The target was a bacterial HicA family toxin from a type II toxin-antitoxin system, possibly a single domain of it: MSGLGPLKYNEFLRRLAKHGVEERAKGGKGSERILIRPEHPGSNKGPQYPIKHHGSGTTLGVGTIRAALRRFGINPNDL

The starting binder was a nanobody, numbered here sequentially along its chain: QVQLVESGGGLVQAGDSLRLSCAASGRTDSIAWMGWFRQAPGKERERVASINLAGDRTDYADSVKGRFTISRDNAKRTLYLQMNTLKPEDTAVYYCAAYITVDDVYWGQGTQVTVSS

Modelled complex:
């Protein structure tokens, strides 16, 4: 019963921030980033989700959004 | 810009309870996390507790687990720290912090908590 639909990468990050999810650069170059839900701000401990299609206008499909939410234990209805 | 004002500190006896408040004002819609830190004389500031904006993730330093509770009242834009079973080692200046990002943090002025034996 989720109302999830596609989201632009920046909008997904903005919603995730309220749930304590942070974006980390994955070192080097490229389109990859790491999303992490740390134990506290700035910590490197907590579930992580590597993600592509991170450009500000890139639209993330529902499957990617669901997989990330599942990794972080975030109810889609609370996003 | 975010402004944070702590209150509720004071002098109490070991075993007492105390509740700290932190009123947030300004551009608070960007806050992702809030937290409490403390600093005793001659020591580095240490994390005490943190809570995310959604309120579904909290974390505590081992030294305060089971005794302190962090909470938020979103309507009042106020962060709380309930401190139970206080010990002399909890004596410190307590600071409220608000994180926009991990690198963009606002601090309050601090409130003194002193616990006598």
């Amino acid at each position: 019963m989720s109302g999830l639909g596609p989201l632009k990468y920046n909008e997904f990050l903005r919603r995730l921030a309220k749930h304590g999810v942070e974006e980390r650069a994955k070192g080097g170059k490229g389109s990859e980033r790491i999303l992490i839900r740390p134990e506290h701000p700035g910590s490197n401990k907590g579930p992580q989700y590597p993600i592509k299609h991170h450009g500000s206008g890139t639209t993330l499909g529902v499957g990617t959004i669901r997989a990330a939410l599942r990794r972080f234990g975030i109810n889609p209805n609370d996003l | 810009q975010v402004q944070l004002v702590e209150s509720g500190g004071g002098l109490v006896q070991a075993g007492d309870s105390l509740r700290l408040s932190c009123a947030a004002s300004g551009r608070t819609d960007s806050i992702a996390w809030m937290g409490w830190f403390r600093q005793a004389p001659g020591k580095e500031r240490e994390r005490v507790a943190s809570i995310n904006l959604a309120g579904d993730r909290t974390d505590y330093a081992d030294s305060v687990k089971g005794r302190f509770t962090i909470s938020r009242d979103n309507a009042k834009r106020t962060l709380y720290l309930q401190m139970n079973t206080l010990k002399p080692e909890d004596t410190a200046v307590y600071y409220c912090a608000a994180y926009i990002t991990v690198d963009d943090v606002y601090w309050g002025q601090g409130t003194q908590v002193t616990v006598s034996s």

All structures and binding outcomes below were estimated by computation, and none was measured.

The first candidate combined A32V in CDR1, A54V in CDR2 and D103S in CDR3. With these mutations in place, the target was predicted to be engaged better than by the starting design, and the candidate became the current lead. Val32 rested against target Ala17 as alanine had, but offered a larger nonpolar surface. Ala54 had lain against target His19 and formed a backbone hydrogen bond with target Lys18, whereas Val54 only grazed them, and the backbone bond from binder Leu53 to Lys18 also disappeared. Position 103 made no steady contact in either form. The contacts did not readily explain the gain, which belonged to the mutations as a set.

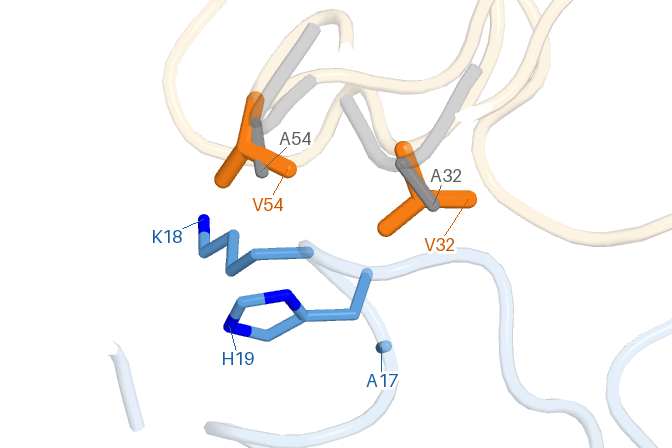
A54V and A32V are shown near target Ala17, Lys18 and His19, with old side chains in gray, new ones in orange and target residues in blue. These views use one predicted model apiece and draw its polar contacts as dashes; the description keeps to bonds found in a majority of the models.

The next candidate carried G55D in CDR2. As a variant of the current lead, it was predicted to be a far weaker binder, and it was dropped. Gly55 had made no steady contact with the target, and the aspartate variant gave no reliable pose. There were thus no new contacts to explain the loss.

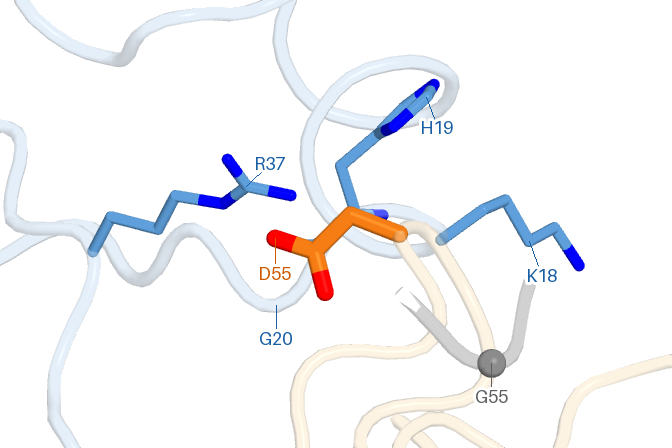
G55D is overlaid on the earlier design's pose, with target Lys18, His19, Gly20 and Arg37.

I31V in CDR1 was then paired with N52L in CDR2. Predicted affinity rose sharply, and both mutations entered the current lead. Asn52 had hydrogen-bonded to the backbone of target His19, while Leu52 packed against that residue, whose ring can accommodate a nonpolar neighbor. Binder Trp33 gained contact with target Glu39, although binder Leu53 left target Lys18 and binder Asp56 lost its salt bridge to target Arg37. Position 31 had no steady contact before or after, making leucine the likelier contributor, but the pair was not separated.

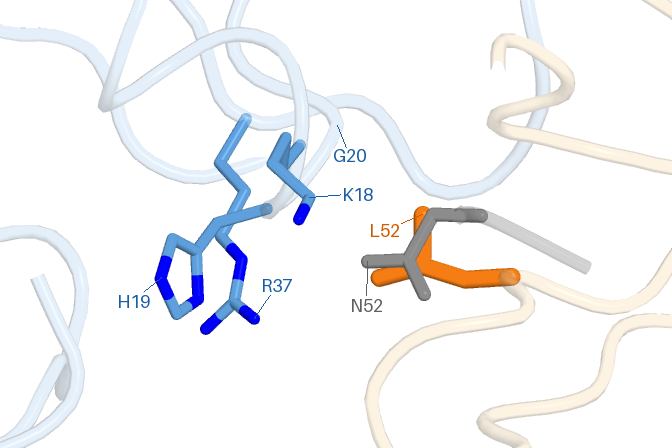
N52L is shown with target Lys18, His19, Gly20 and Arg37.

Another candidate brought together L52E and R57Y in CDR2. With these in place, modelled engagement of the target was far worse than for the current lead, and neither was kept. No dependable pose emerged. Leu52 had been lying against target His19, and binder Arg57 had hydrogen-bonded to the backbone of target Pro38, despite sitting near the like charge of Arg37. Putting a carboxylate at a nonpolar contact could have been costly, as could removing the arginine's hydrogen bond.

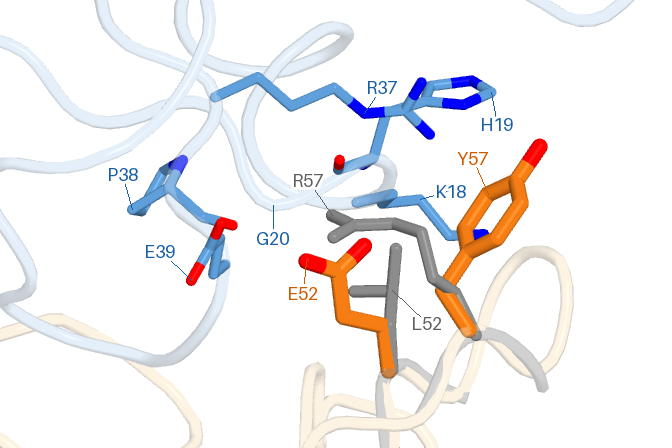
R57Y and L52E are overlaid on the earlier design's pose, with target Lys18, His19, Gly20, Arg37, Pro38 and Glu39.

G55D was tried again, now on the lead containing Val31 and Leu52. This variant was predicted to be a stronger binder and became the current lead. Where glycine had made no steady contact, Asp55 formed a salt bridge with target Arg37, and binder Val54 settled against target His19. The same mutation had therefore given opposite results in two backgrounds. One possible reason was that binder Asp56 had paired with Arg37 in the earlier lead, whereas the arginine was now free to accept a new partner.

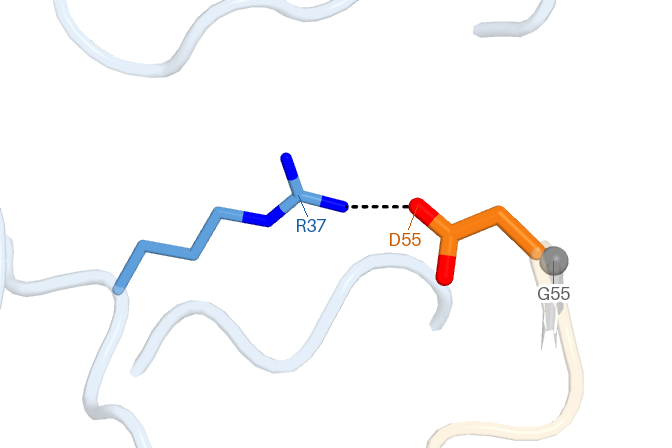
G55D is shown with target Arg37.

The reversion V32A followed in CDR1. Its predicted affinity went down, so valine stayed. Val32 had touched both Ala17 and Lys18 in the target's helix, but alanine reached only Lys18. This isolated change suggested that the branched side chain was useful for spanning the neighboring helical residues.

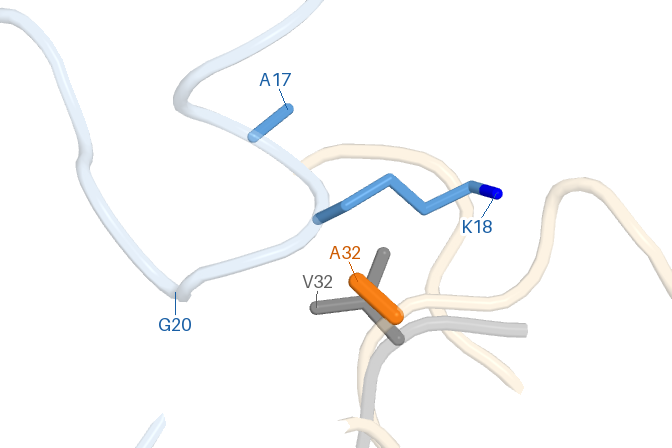
V32A is shown with target Ala17, Lys18 and Gly20.

The next candidate combined S30D in CDR1 with S50G in CDR2. It was predicted to engage the target far less well than the current lead and was set aside. Ser30 had brushed target Lys18, and Ser50 had brushed target Glu39, His40 and Pro41, but neither replacement held a steady contact. Binder Val32 also lost target Ala17, and binder Trp33 lost target Gly20 and Glu39. The serines may have helped position the main contact residues, although either mutation could have caused the disturbance.

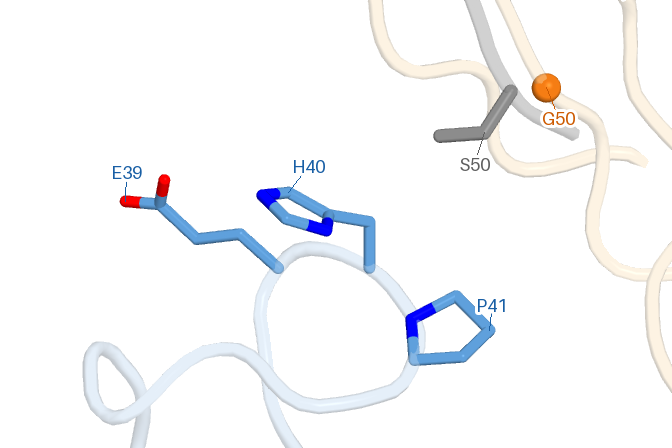
S50G is shown with target Glu39, His40 and Pro41.

R57D reversed a charge in CDR2. The variant was a weaker predicted binder than the current lead, which retained arginine. Arg57 had lain against target Arg37 and hydrogen-bonded to the backbone of target Pro38, while Asp57 made no steady contact. An acid might have seemed a better neighbor for Arg37, but the reach and hydrogen bonding of the long side chain apparently outweighed any repulsion.

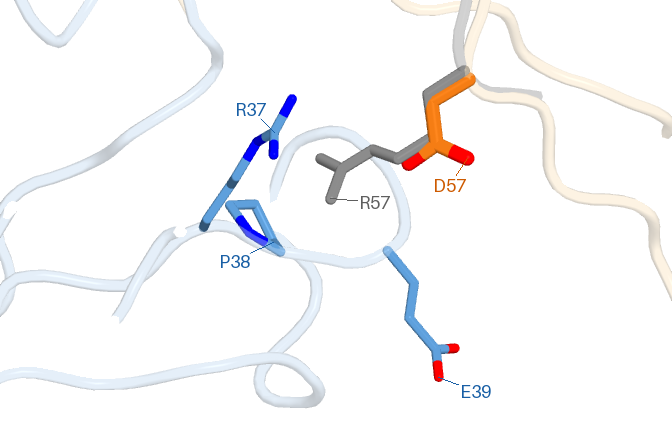
R57D is shown with target Arg37, Pro38 and Glu39.

V54L and R57K were tested together in CDR2. Predicted affinity fell steeply, and the lead was unchanged. Val54 had contacted target Lys18 and His19, whereas leucine kept only His19. Lys57 merely skimmed target Pro38 and Glu39, without arginine's backbone hydrogen bond or its packing on Arg37. Both mutations preserved chemical class, yet shape and hydrogen-bond geometry seemed to matter as well. Their separate costs remained unknown.

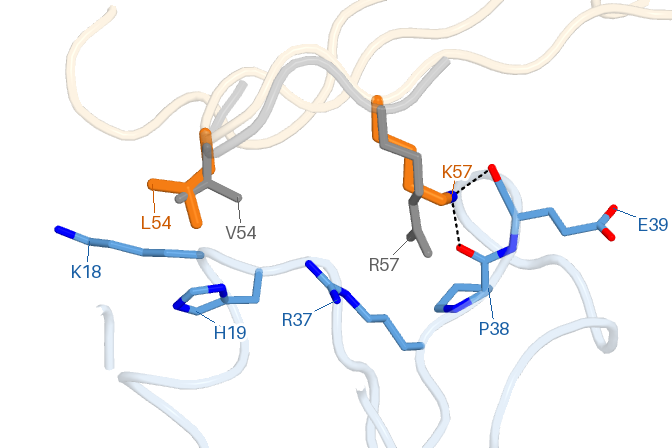
V54L and R57K are shown with target Lys18, His19, Arg37, Pro38 and Glu39.

Y99K altered CDR3. With lysine in place, the target was predicted to be engaged less well than by the current lead, so tyrosine was kept. Both side chains rested on target Pro41, but the variant lost the contact between binder Val102 and target Glu22. Aromatic rings pack well against proline, and a flexible, charged chain was probably a poorer substitute.

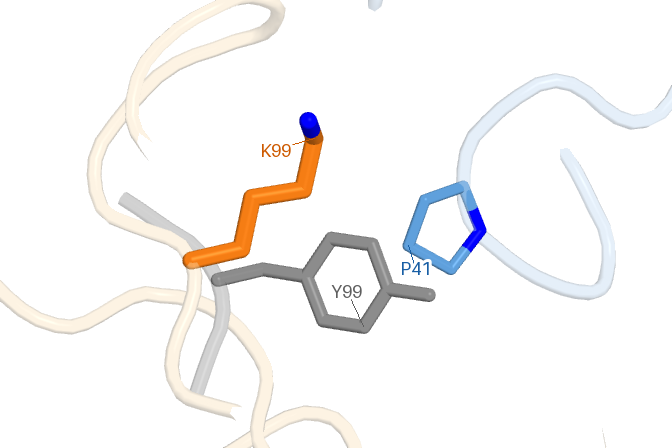
Y99K is shown with target Pro41.

W33N in CDR1 was combined with V54D in CDR2. The resulting variant was predicted to be a much weaker binder and was not carried forward. It could not be placed on the target with confidence. Trp33 had covered target Gly20, Glu39, His40 and Pro41, a surface that asparagine would be too small to span, and Val54 had supplied nonpolar contact with target Lys18 and His19. Losing the broad indole ring was a plausible cause, but the new charge at position 54 may also have contributed.

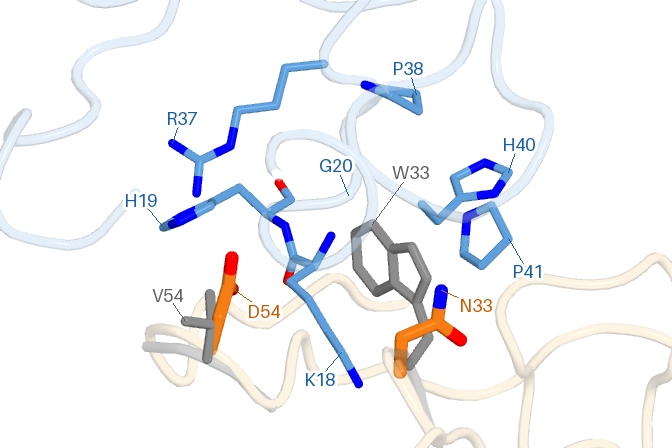
W33N and V54D are overlaid on the earlier design's pose, with target Lys18, His19, Gly20, Arg37, Pro38, His40 and Pro41.

The next candidate carried Y99M in CDR3. Predicted affinity decreased, and Tyr99 again remained. Methionine packed against target Pro41 just as tyrosine had, so the contacts alone did not account for the difference. Together with the lysine result, it suggested that a flat aromatic face suited this proline better than a flexible chain, charged or not.

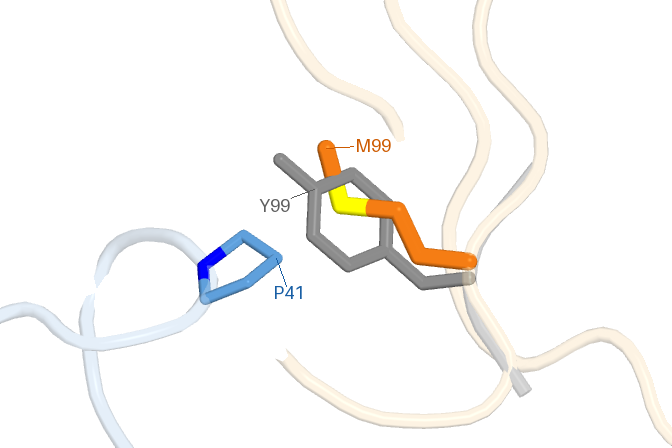
Y99M is shown with target Pro41.

D55T followed in CDR2. With threonine in place, computed engagement was worse than for the current lead, and the mutation was discarded. The salt bridge from Asp55 to target Arg37 gave way to a glancing contact. Threonine is similar in size but neutral, which pointed to the negative charge as the useful feature in this background.

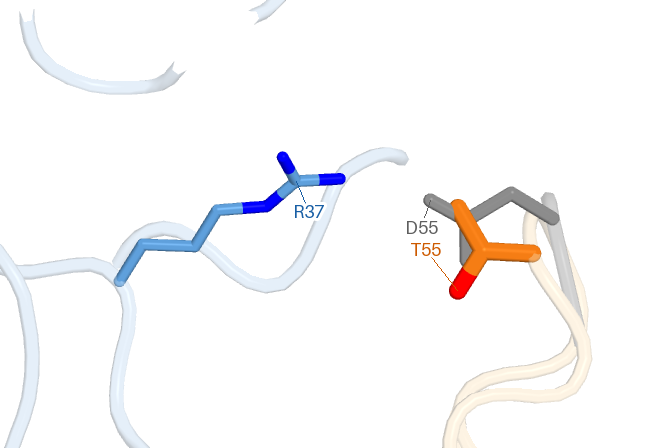
D55T is shown with target Arg37.

A further candidate joined V54A and D55G in CDR2 with V102I in CDR3. It was expected to bind more weakly than the current lead and was not adopted. Ala54 only grazed target Lys18, His19 and Arg37, in place of valine's firmer contact with the first two, and Gly55 gave up the salt bridge. Ile102 kept valine's contact with target Glu22 and added Pro41. Any benefit from that extra reach was apparently outweighed by the CDR2 losses, and isoleucine was not assessed alone.

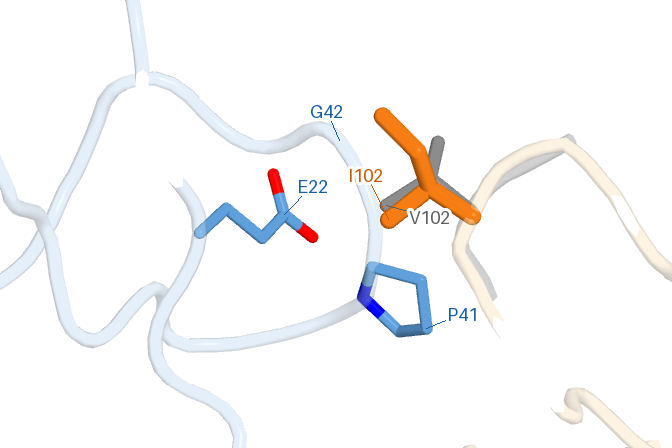
V102I is shown with target Glu22, Pro41 and Gly42.

V54N and D55W were then introduced together in CDR2. Predicted affinity declined, leaving the lead as it was. Asn54 exchanged valine's packing on target Lys18 and His19 for a hydrogen bond to the Lys18 backbone. Trp55 hydrogen-bonded to His19 instead of pairing with target Arg37, and binder Trp33 picked up target Pro38. The new interactions seemingly did not repay the loss of nonpolar packing and the salt bridge.

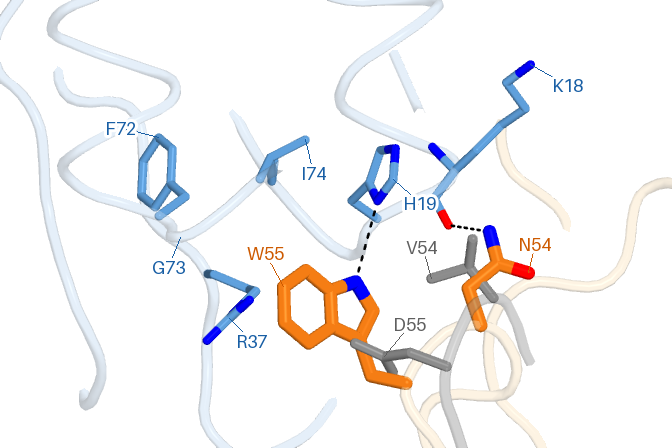
D55W and V54N are shown with target Lys18, His19, Arg37, Phe72, Gly73 and Ile74.

D29S removed a charge from CDR1. With it in place, the target was predicted to be engaged about as well as by the current lead, which kept Asp29. The aspartate had been in marginal contact with target Lys18, and Ser29 hydrogen-bonded to that residue through its own backbone. Elsewhere, binder Asp59 lost contact with target His40. The changes may have offset each other, or both may have mattered little.

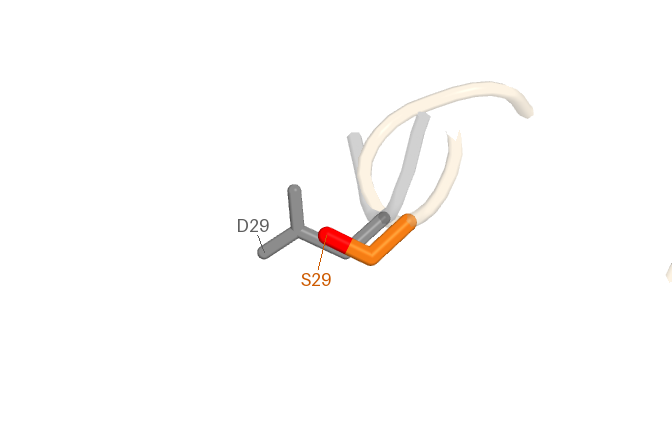
D29S is shown with no target residue close enough to be drawn.

V31I in CDR1 was paired with D55R in CDR2. This variant was a far weaker predicted binder than the current lead and was rejected. Position 31 still made no steady contact. Arg55 put a positive charge beside target Arg37, where aspartate had formed a salt bridge, and binder Asp59 lost its contact with target His40. Turning attraction into repulsion was the likeliest explanation, though an indirect effect of Ile31 could not be excluded.

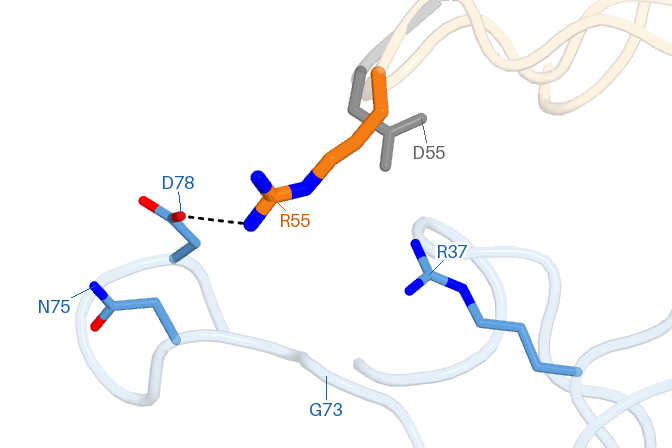
D55R is shown with target Arg37, Gly73, Asn75 and Asp78.

The reversions V32A in CDR1 and L52N in CDR2 were also combined. Predicted affinity dropped greatly, and the lead stood. The candidate removed the valine that touched target Ala17 and Lys18 and the leucine that lay against His19, and it yielded no trustworthy pose. Since V32A alone had cost less, Leu52 appeared important in this background. The first G55D candidate had also lacked a reliable pose, and both paired Asn52 with Asp55, suggesting that the aspartate's benefit depended on its neighbor at position 52.

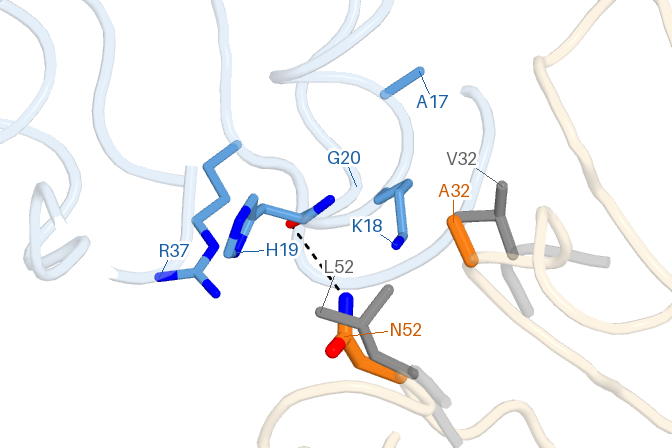
V32A and L52N are shown with target Ala17, Lys18, His19, Gly20 and Arg37.

The best design overall was the lead formed when G55D was tried the second time. It carried I31V, A32V, N52L, A54V, G55D and D103S, had a confidently modelled interface, and was predicted to bind far better than the starting nanobody.

Its sequence was: QVQLVESGGGLVQAGDSLRLSCAASGRTDSVVWMGWFRQAPGKERERVASILLVDDRTDYADSVKGRFTISRDNAKRTLYLQMNTLKPEDTAVYYCAAYITVSDVYWGQGTQVTVSS

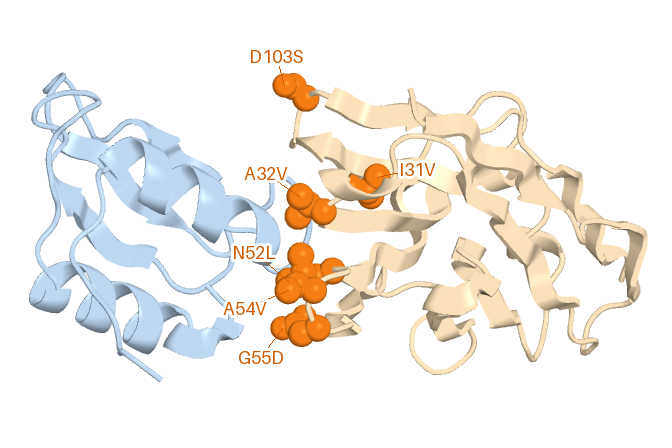
The whole final complex is shown with the target in pale blue, the binder in pale orange and the side chains that differ from the start as orange spheres.

For this target, the predictions favored nonpolar side chains against the helical stretch from Ala17 to His19: binder Val32 on Ala17 and Lys18, Leu52 on His19 and, less certainly because it was never changed alone, Val54 on Lys18 and His19. Target Arg37 was best served by an aspartate at binder position 55, once Val31 and Leu52 were present, with binder Arg57 lying alongside and bonding to the Pro38 backbone. The target loop from Glu39 to Pro41 appeared to suit aromatic rings, with binder Trp33 spanning it and reaching Gly20, and Tyr99 resting on Pro41. Binder Arg47, Asp59 and Val102 completed the interface at target His40, Glu39 and Glu22, though their individual value was not established.

The predictions argued against shrinking position 32, placing a neutral or positive residue at 55 in the final background, shortening Arg57 to an acid, or replacing Tyr99 with a flexible chain. On the evidence of combined mutations only, they also disfavored polar replacements at 33, 52 and 54, lysine at 57, and changing Ser30 and Ser50 together.